Q: What is the target?

A: It is a DUF1768 domain-containing protein. The site spans helices and loops, mixing positively charged side chains with aromatic residues and prolines.

Q: The target sequence is: MYKVEPDAIVAFRGAYRFLSNFWPAEVEIDGVVYPTTEHAFQAQKTLSERWRRYIARQNSPGLAKKVGRDLELREDWEEVKLDVMMGTLAIKFGIHEDLGDKLLATGRRQLVEGNRWGDTFWGCVQRKGIWVGENHLGRTLMRIRSLLRNEREIGSK

The starting design, a 93-residue helical minibinder, is: DEDKIRAILKRFEEKVIKAAQALLKQGKTPIQISNVLDELIDVTADENADVVENGEEGLTDEEAAKRAKELLEKLHDIAHEVLAREIKKFLAQ

This is the structural model for those sequences.
């Protein structure tokens, strides 16, 4: 069971849609520009530059996700996937100042990626009022939010 | 069941066609349009959750999640196929 606070943001929709990896936000990694962090994340599952560029060209993050599902995974994927997500989101919220501002505007509220499709690693599933999952996406977003807040406090001095 | 799922998918497809056409006329990019369609997918799944995930007695949480995932994948496939067709039609004008 994952403890969710009463004021948590649990749905990345509407005003909070920008928290989703599907949100339009270009990120550049190793010379390739991706239209969303979902494209970037899926591309990092392989070391093949050809496949990375093919994923970057997909017209939607959903298509990028489908391609990523069928990739032959890099040998170390399970060891690096959290770091890959952290690095990818750090670029998104660091490079796009307006998105960084929106992330900071969530204050200190808990961020939870609620989903219906059973992803209990990156998010949480709610059934009968109980939340189950590790919420690694939300935890990563909250960590980046803290780093941005600290960076701006240091830079303002 | 399959008949209820087919009806959900047909109604969804009609909504996606109208949304894609309107957003293309507004000058939205494919990435911007897919963001809107993904939110429509989530809303559609929520509206039909009782029918798809909880409509049969005895479903485990794992079985309900599997049905929800299958529906979401079908909605995504429809949204992608429709968007690709509507972009092609729009550019041919």
């Amino acid at each position: 069971m994952y403890k969710v606070e009463p004021d948590a943001i649990v749905a990345f929709r509407g005003a909070y849609r920008f928290l989703s990896n599907f949100w339009p936000a270009e990120v550049e990694i190793d010379g390739v520009v991706y239209p969303t962090t979902e494209h970037a994340f899926q591309a990092q599952k392989t070391l093949s530059e050809r496949w990375r560029r093919y994923i970057a060209r997909q017209n939607s993050p959903g298509l990028a996700k489908k391609v990523g599902r069928d990739l032959e995974l890099r040998e170390d994927w399970e060891e690096v996937k959290l770091d890959v997500m952290m690095g990818t989101l750090a670029i998104k919220f660091g490079i796009h100042e307006d998105l960084g501002d929106k992330l900071l505007a969530t204050g200190r509220r808990q961020l939870v990626e609620g989903n219906r499709w059973g992803d209990t690693f990156w998010g949480c599933v709610q059934r009968k009022g109980i939340w189950v999952g590790e919420n690694h996406l939300g935890r990563t977003l909250m960590r980046i939010r803290s780093l941005l807040r600290n960076e701006r406090e240091i830079g303002s001095k | 069941d399959e008949d209820k799922i087919r009806a959900i998918l047909k109604r969804f497809e009609e909504k996606v066609i109208k949304a894609a056409q309107a957003l293309l006329k507004q000058g939205k990019t494919p990435i911007q349009i897919s963001n809107v369609l993904d939110e429509l997918i989530d809303v559609t799944a929520d509206e039909n959750a009782d029918v798809v995930e909880n409509g049969e007695e005895g479903l485990t949480d794992e079985e309900a999640a599997k049905r929800a995932k299958e529906l979401l994948e079908k909605l995504h496939d429809i949204a992608h196929e429709v968007l690709a067709r509507e972009i092609k039609k729009f550019l041919a004008q």

What kind of evidence do we have?

A: All structures and outcomes here are computed, not measured. Each variant is compared with the working design, the best binder so far.

Q: On binder helix 2, I31 rests against target P24, P35, N59 and S60, S34 touches target S60, and N54 hydrogen-bonds to target R127. On helix 3, D77 pairs with target K66. If we make I31→Y, S34→T, N54→Q and D77→Q, do we lose affinity?

A: Yes, predicted affinity falls sharply. No reliable binding arrangement emerges, so there are no new contacts to interpret, and no single substitution can be blamed.

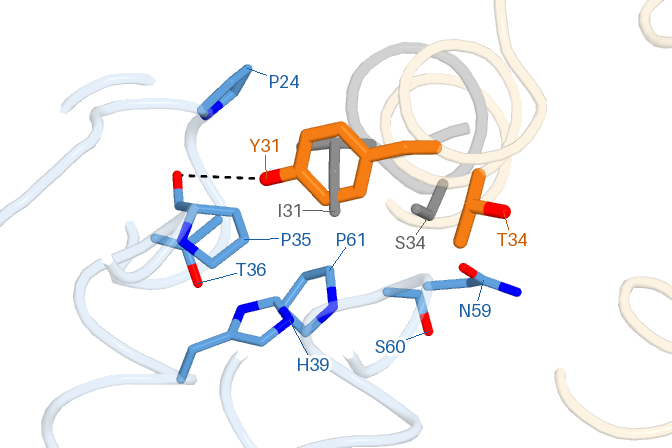
I31→Y and S34→T near target P24, P35, N59 and S60, with old side chains gray, new ones orange and target residues blue. Dashes in these pictures mark polar contacts in a single prediction; the text follows the consensus of the predictions, so the two can differ.

Q: Binder H80, on helix 3, lies against target L63. Is H80→N worth it?

A: Probably, yes. A large gain in binding is predicted, and this becomes the working design. N80 keeps the contact and adds a hydrogen bond to target S60, suggesting that the smaller amide fits better. Elsewhere, binder D42 and E73 gain salt bridges to target R13 and R69, respectively, while binder E39 and N54 lose contacts.

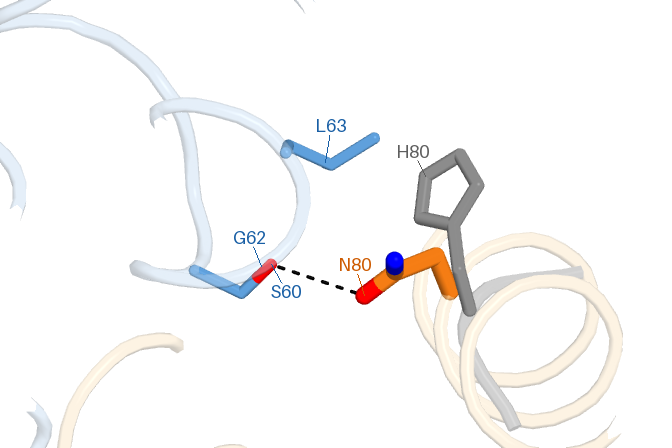
H80→N beside target S60, G62 and L63.

Q: Binder I31 touches target P24, P35 and N59, binder S34 and N80 meet target S60, and binder H76 grazes target F22. What do I31→K, S34→A, H76→I and N80→S do to affinity?

A: They greatly reduce predicted affinity. The binder shifts: K31 keeps only target N59, A34 touches target N59 and S60, and I76 and S80 meet target K66. Losing the proline packing and N80's hydrogen bond may both matter.

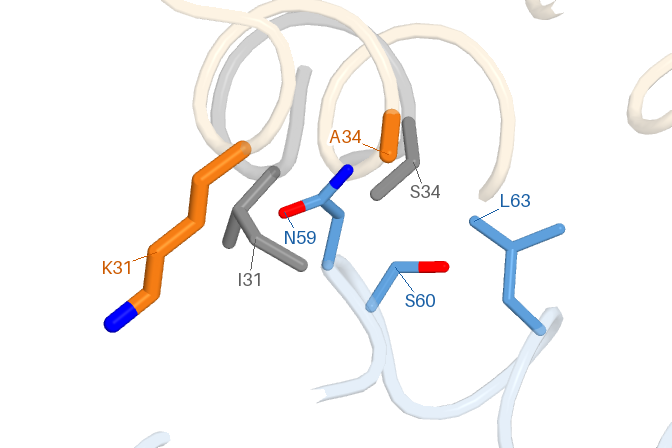
I31→K and S34→A near target N59, S60 and L63, with the old binder overlaid on the new pose.

Q: Binder A65, on helix 3, only brushes target R116, W117 and G118. Does A65→L strengthen the hold?

A: No, predicted binding stays roughly where it is. Leucine reaches target G118, but that contact seems to add little, and salt bridges elsewhere are both gained and lost. A65 stays.

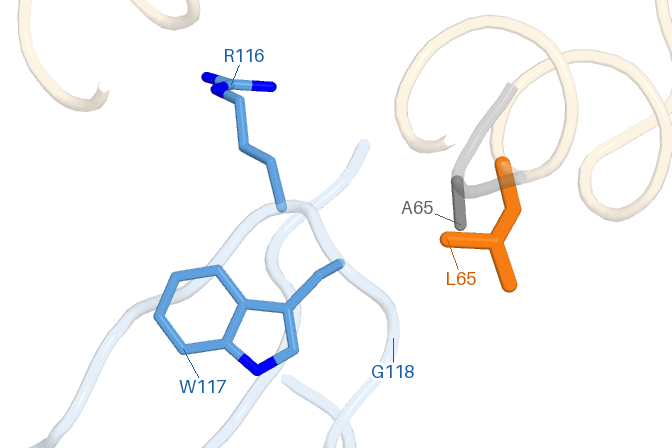
A65→L beside target R116, W117 and G118.

Q: Binder N35, on helix 2, hydrogen-bonds to target R17 through its side chain and backbone, and leans on target W23 and P24. Is it true, as my colleague thinks, that N35→E binds more poorly?

A: Yes, the prediction agrees. E35 keeps the packing and trades the hydrogen bonds for a salt bridge to target R17. A neutral amide may sit more comfortably against these rings than a charge does.

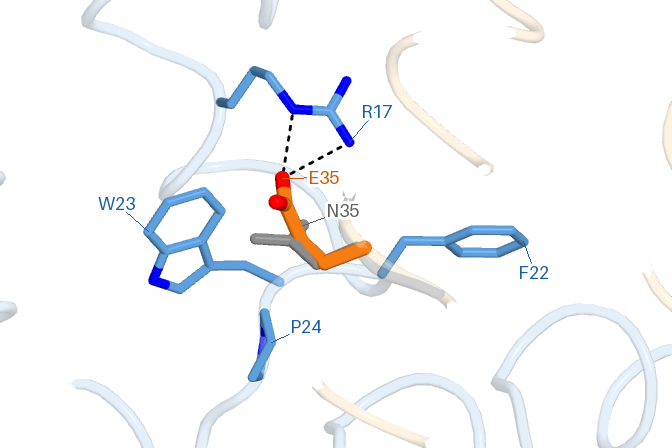
N35→E among target R17, F22, W23 and P24.

Q: Binder D38, E39, D46 and D61 contact target F22, R17, R13 and R127, respectively. If we make D38→T, E39→Y, D46→S and D61→E, do we lose affinity?

A: Yes, a large loss is predicted, and the binder cannot be placed with confidence. Removing several acids facing an arginine-rich surface is a plausible cause, though their separate effects are unknown.

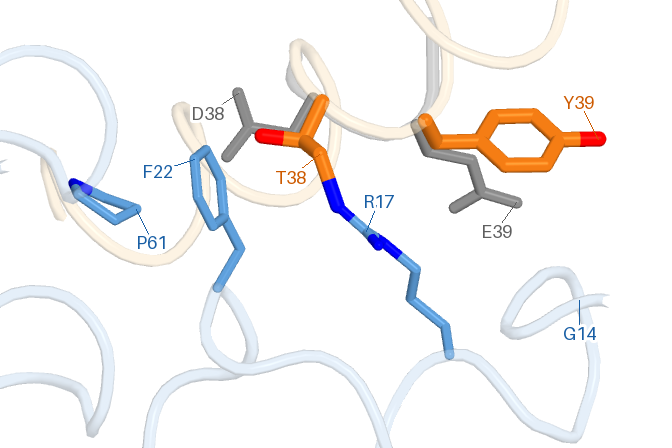
E39→Y and D38→T near target G14, R17, F22 and P61.

Q: Binder L72, on helix 3, sits against target W117. Is L72→M worth making?

A: Not for binding; no change is expected. Methionine keeps that contact and also reaches target R116, while binder A68 loses touch with that arginine. Either hydrophobic side chain seems adequate, and L72 stays.

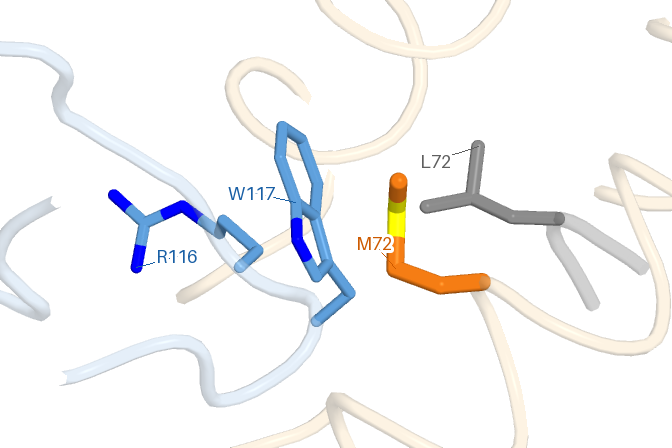
L72→M beside target R116 and W117.

Q: Binder V43 and A45 on helix 2, and R67 and L71 on helix 3, have no lasting target contacts. What do V43→E, A45→E, R67→K and L71→F do to affinity?

A: They raise predicted affinity, and all four enter the working design. E45 forms a salt bridge with target R13 and rests against target R116, while the others still make no lasting contact. Binder E39 also gains a salt bridge to target R17. Better charge matching is a likely reason, but E45's share is not isolated.

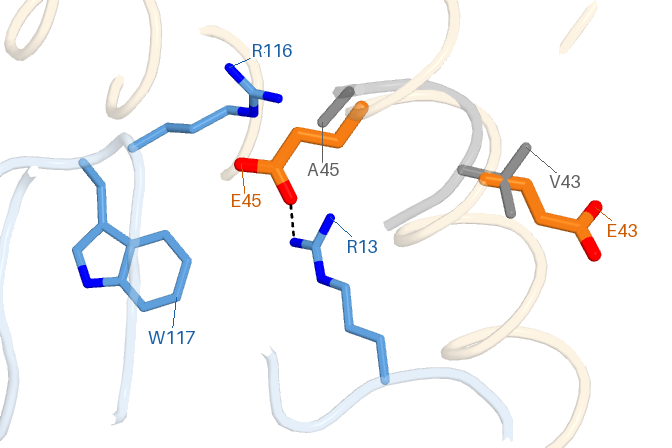
A45→E and V43→E with target R13, R116 and W117.

Q: Binder D46, on helix 2, also forms a salt bridge with target R13. Does D46→L strengthen binding?

A: No, modelled binding is about the same. Leucine makes no persistent contact, but binder D42 and E45 still pair with that arginine, which may make D46 dispensable. The substitution is not carried forward.

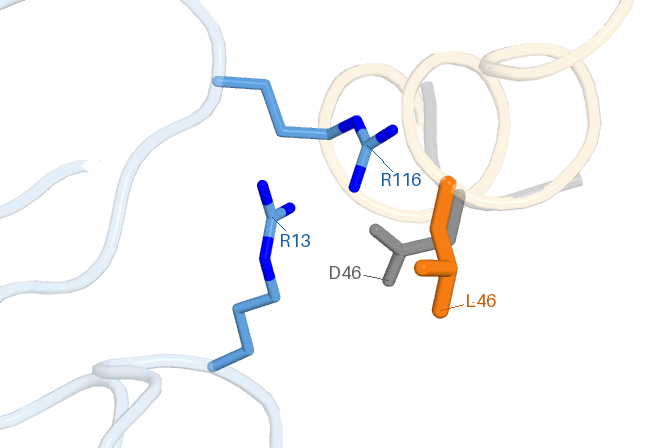
D46→L near target R13 and R116.

Q: Binder R6, on helix 1, has no stable target contact. Binder I31 meets target P24, P35 and N59, D42 bridges target R13 and R17, and D61 touches target R127. Does a variant with R6→K, I31→M, D42→E and D61→E bind more poorly, as my colleague suspects?

A: Yes, weaker binding is predicted. K6 stays uninvolved, M31 keeps the same partners, and E61 gains a salt bridge to target R127, but E42 loses the one to target R13. The longer side chains at 31 and 42 may fit less well, though neither is tested alone.

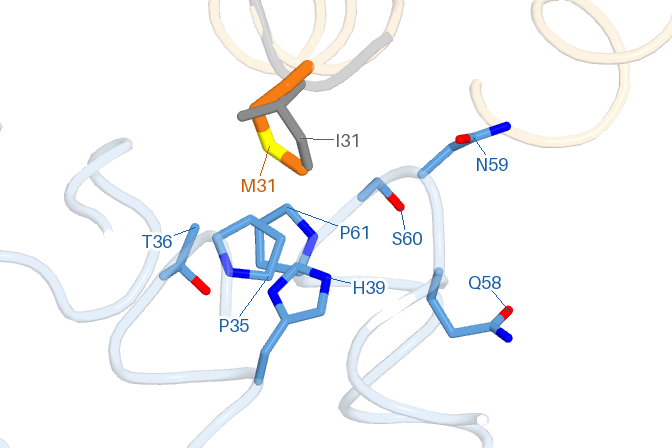
I31→M near target P35, H39, N59 and S60.

Q: Binder A68, on helix 3, touches target R116. If we make A68→D, do we lose affinity?

A: No, predicted affinity is kept. D68 forms salt bridges with target R116 and R127, but binder E45 and E53 lose their contacts with target R116. The acids may simply compete for one partner. A68 stays.

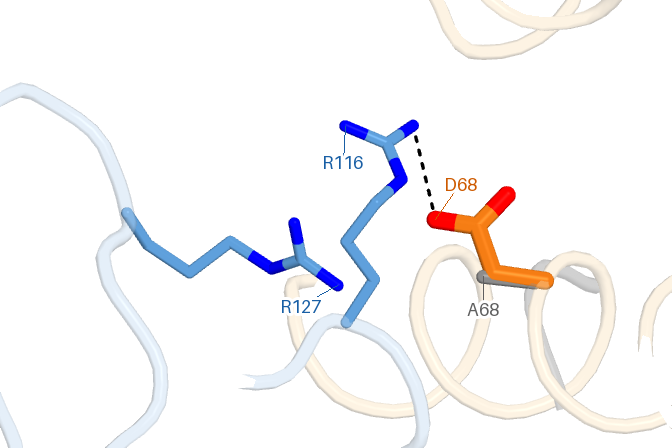
A68→D with target R116 and R127.

Q: Binder S34, on helix 2, lies against target S60. Is S34→L worth it?

A: Probably not; binding is predicted to fall steeply. Leucine still touches target S60, but binder P30 loses contact with target N59. There may be too little room for a bulky side chain.

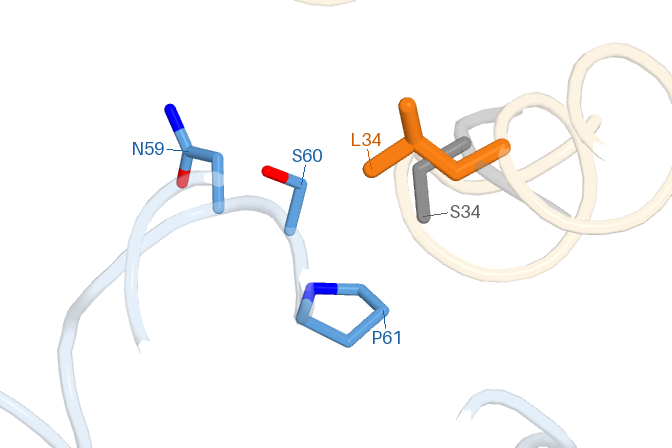
S34→L beside target N59, S60 and P61.

Q: Back to binder N35, with its hydrogen bonds to target R17 and packing against target W23 and P24. What does N35→D do to affinity?

A: It reduces predicted affinity. D35 keeps the backbone hydrogen bond and forms a salt bridge with target R17, but leaves target W23, and binder D42 loses its bridge to that arginine. Since both acids do worse regardless of length, the position seems to favor the neutral amide.

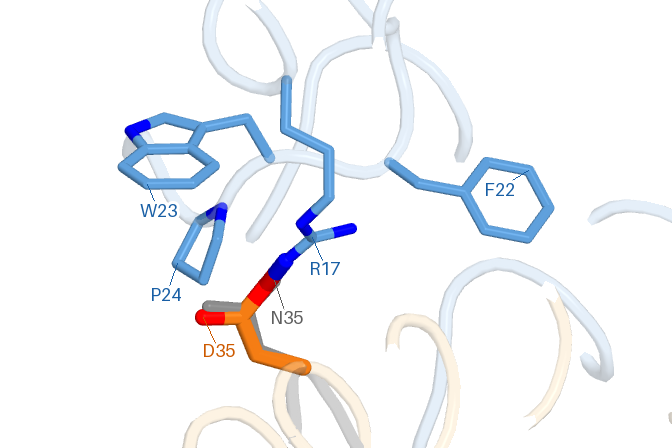
N35→D among target R17, F22, W23 and P24.

Q: Binder E39, D46 and E53 pair with target R17, R13 and R116, respectively, and binder N80 hydrogen-bonds to target S60. Do E39→H, D46→Y, E53→M and N80→L strengthen the hold?

A: No, computed binding gets much weaker. H39, Y46 and M53 touch the same arginines without salt bridges, and L80 meets target G62 and L63 without the hydrogen bond. Packing apparently cannot replace this set of polar interactions.

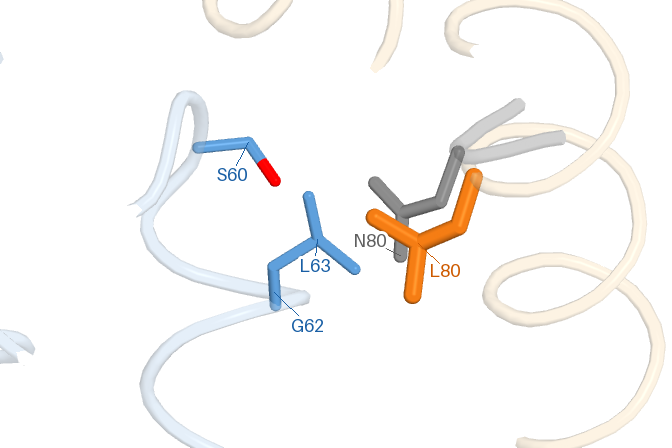
N80→L beside target S60, G62 and L63.

Q: Binder E73, on helix 3, now only skims target R69. My colleague expects E73→D to bind more poorly. Is that so?

A: No, predicted binding is comparable. D73 forms a salt bridge with target R69, but binder K69 also ends up near that arginine, and repulsion may offset the gain. E73 stays.

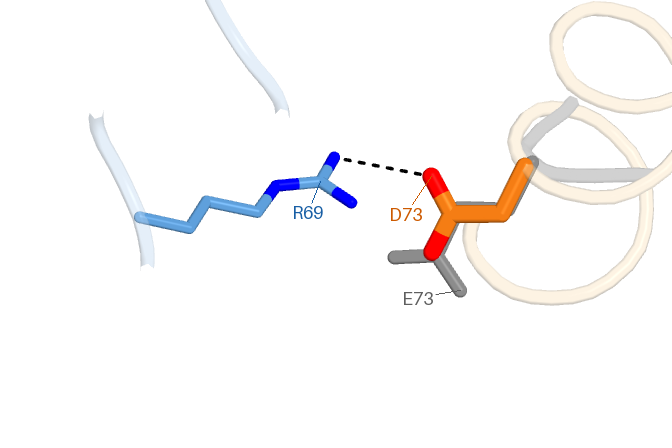
E73→D beside target R69.

Q: Binder L83, on helix 3, has only marginal contact with target N59. If we make L83→N, do we lose affinity?

A: Yes, predicted affinity drops greatly. N83 has no lasting target contact, the binder shifts, and its E53 loses the salt bridge to target R116. Leucine's direct contact hardly explains this; it may instead support the binder's own helix packing.

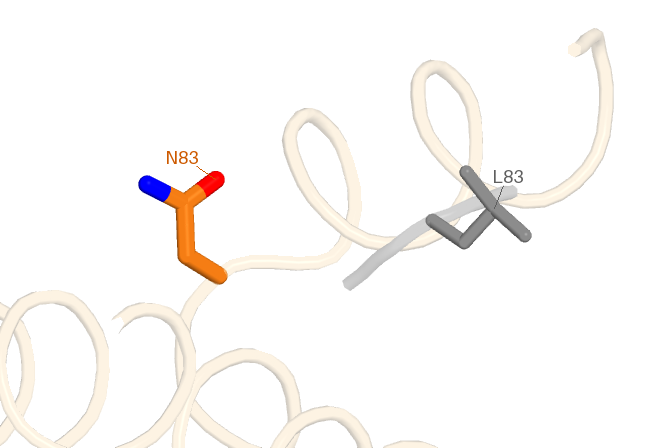
L83→N, with the old binder overlaid on the new pose.

Q: Binder D38 touches target F22, E45 engages target R13 and R116, L72 meets target W117, and I87 grazes target N59. Are D38→L, E45→K, L72→F and I87→W worth it?

A: Probably not; a large fall in binding is predicted. L38 touches target R17 and F22, K45 loses the salt bridge, F72 moves to target R116, and W87 remains peripheral. Binder N35 also loses a hydrogen bond to target R17. Replacing acids beside arginines probably hurts, but the causes cannot be separated.

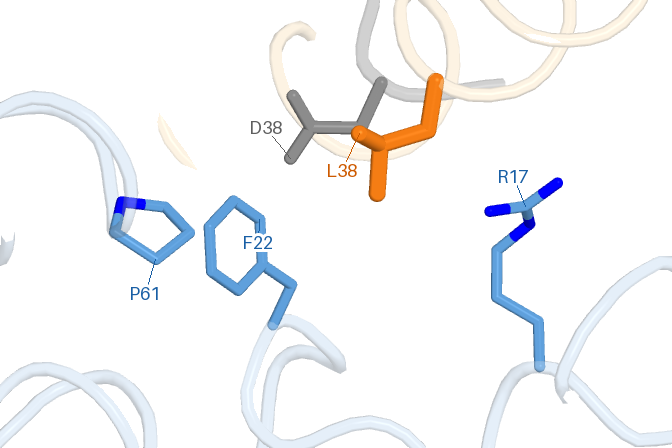
D38→L near target R17, F22 and P61.

Q: Binder I31 nestles against target P24, P35 and N59. What does I31→T alone do to affinity?

A: It reduces predicted affinity sharply. Of those partners, threonine keeps only target P24. It is probably too small and polar to cover this proline-lined patch.

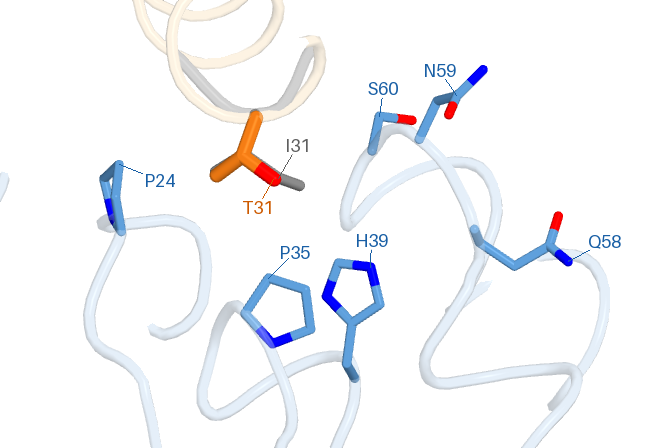
I31→T near target P24, P35, H39 and N59.

Q: Which design is best overall?

A: The one carrying H80→N together with V43→E, A45→E, R67→K and L71→F. It is predicted to bind far better than the start, with a confidently modelled interface.

Its sequence is: DEDKIRAILKRFEEKVIKAAQALLKQGKTPIQISNVLDELIDETEDENADVVENGEEGLTDEEAAKKAKEFLEKLHDIANEVLAREIKKFLAQ

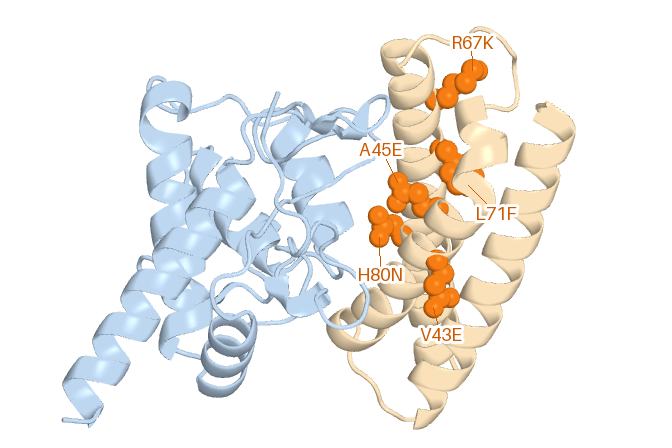
The final complex, with the target pale blue, the binder pale orange and side chains that differ from the start as orange spheres.

Q: What does this target want from a binder?

A: On helix 2, the predictions favor isoleucine at 31 against target P24 and P35, a small residue at 34 beside target S60, and neutral asparagine at 35 for target R17 and W23. Acids at binder 39, 42, 45 and 53 complement target R13, R17 and R116, though the evidence for them comes from grouped substitutions.

On helix 3, they favor asparagine at 80 for target S60 and L63, the clearest single gain, along with leucine or methionine at 72 against target W117, and leucine at 83.

They argue against a small polar residue at binder 31, bulk at 34, an acid at 35, asparagine at 83, and removing several acids together. Extra salt bridges from binder 68 or 73 bring no predicted gain.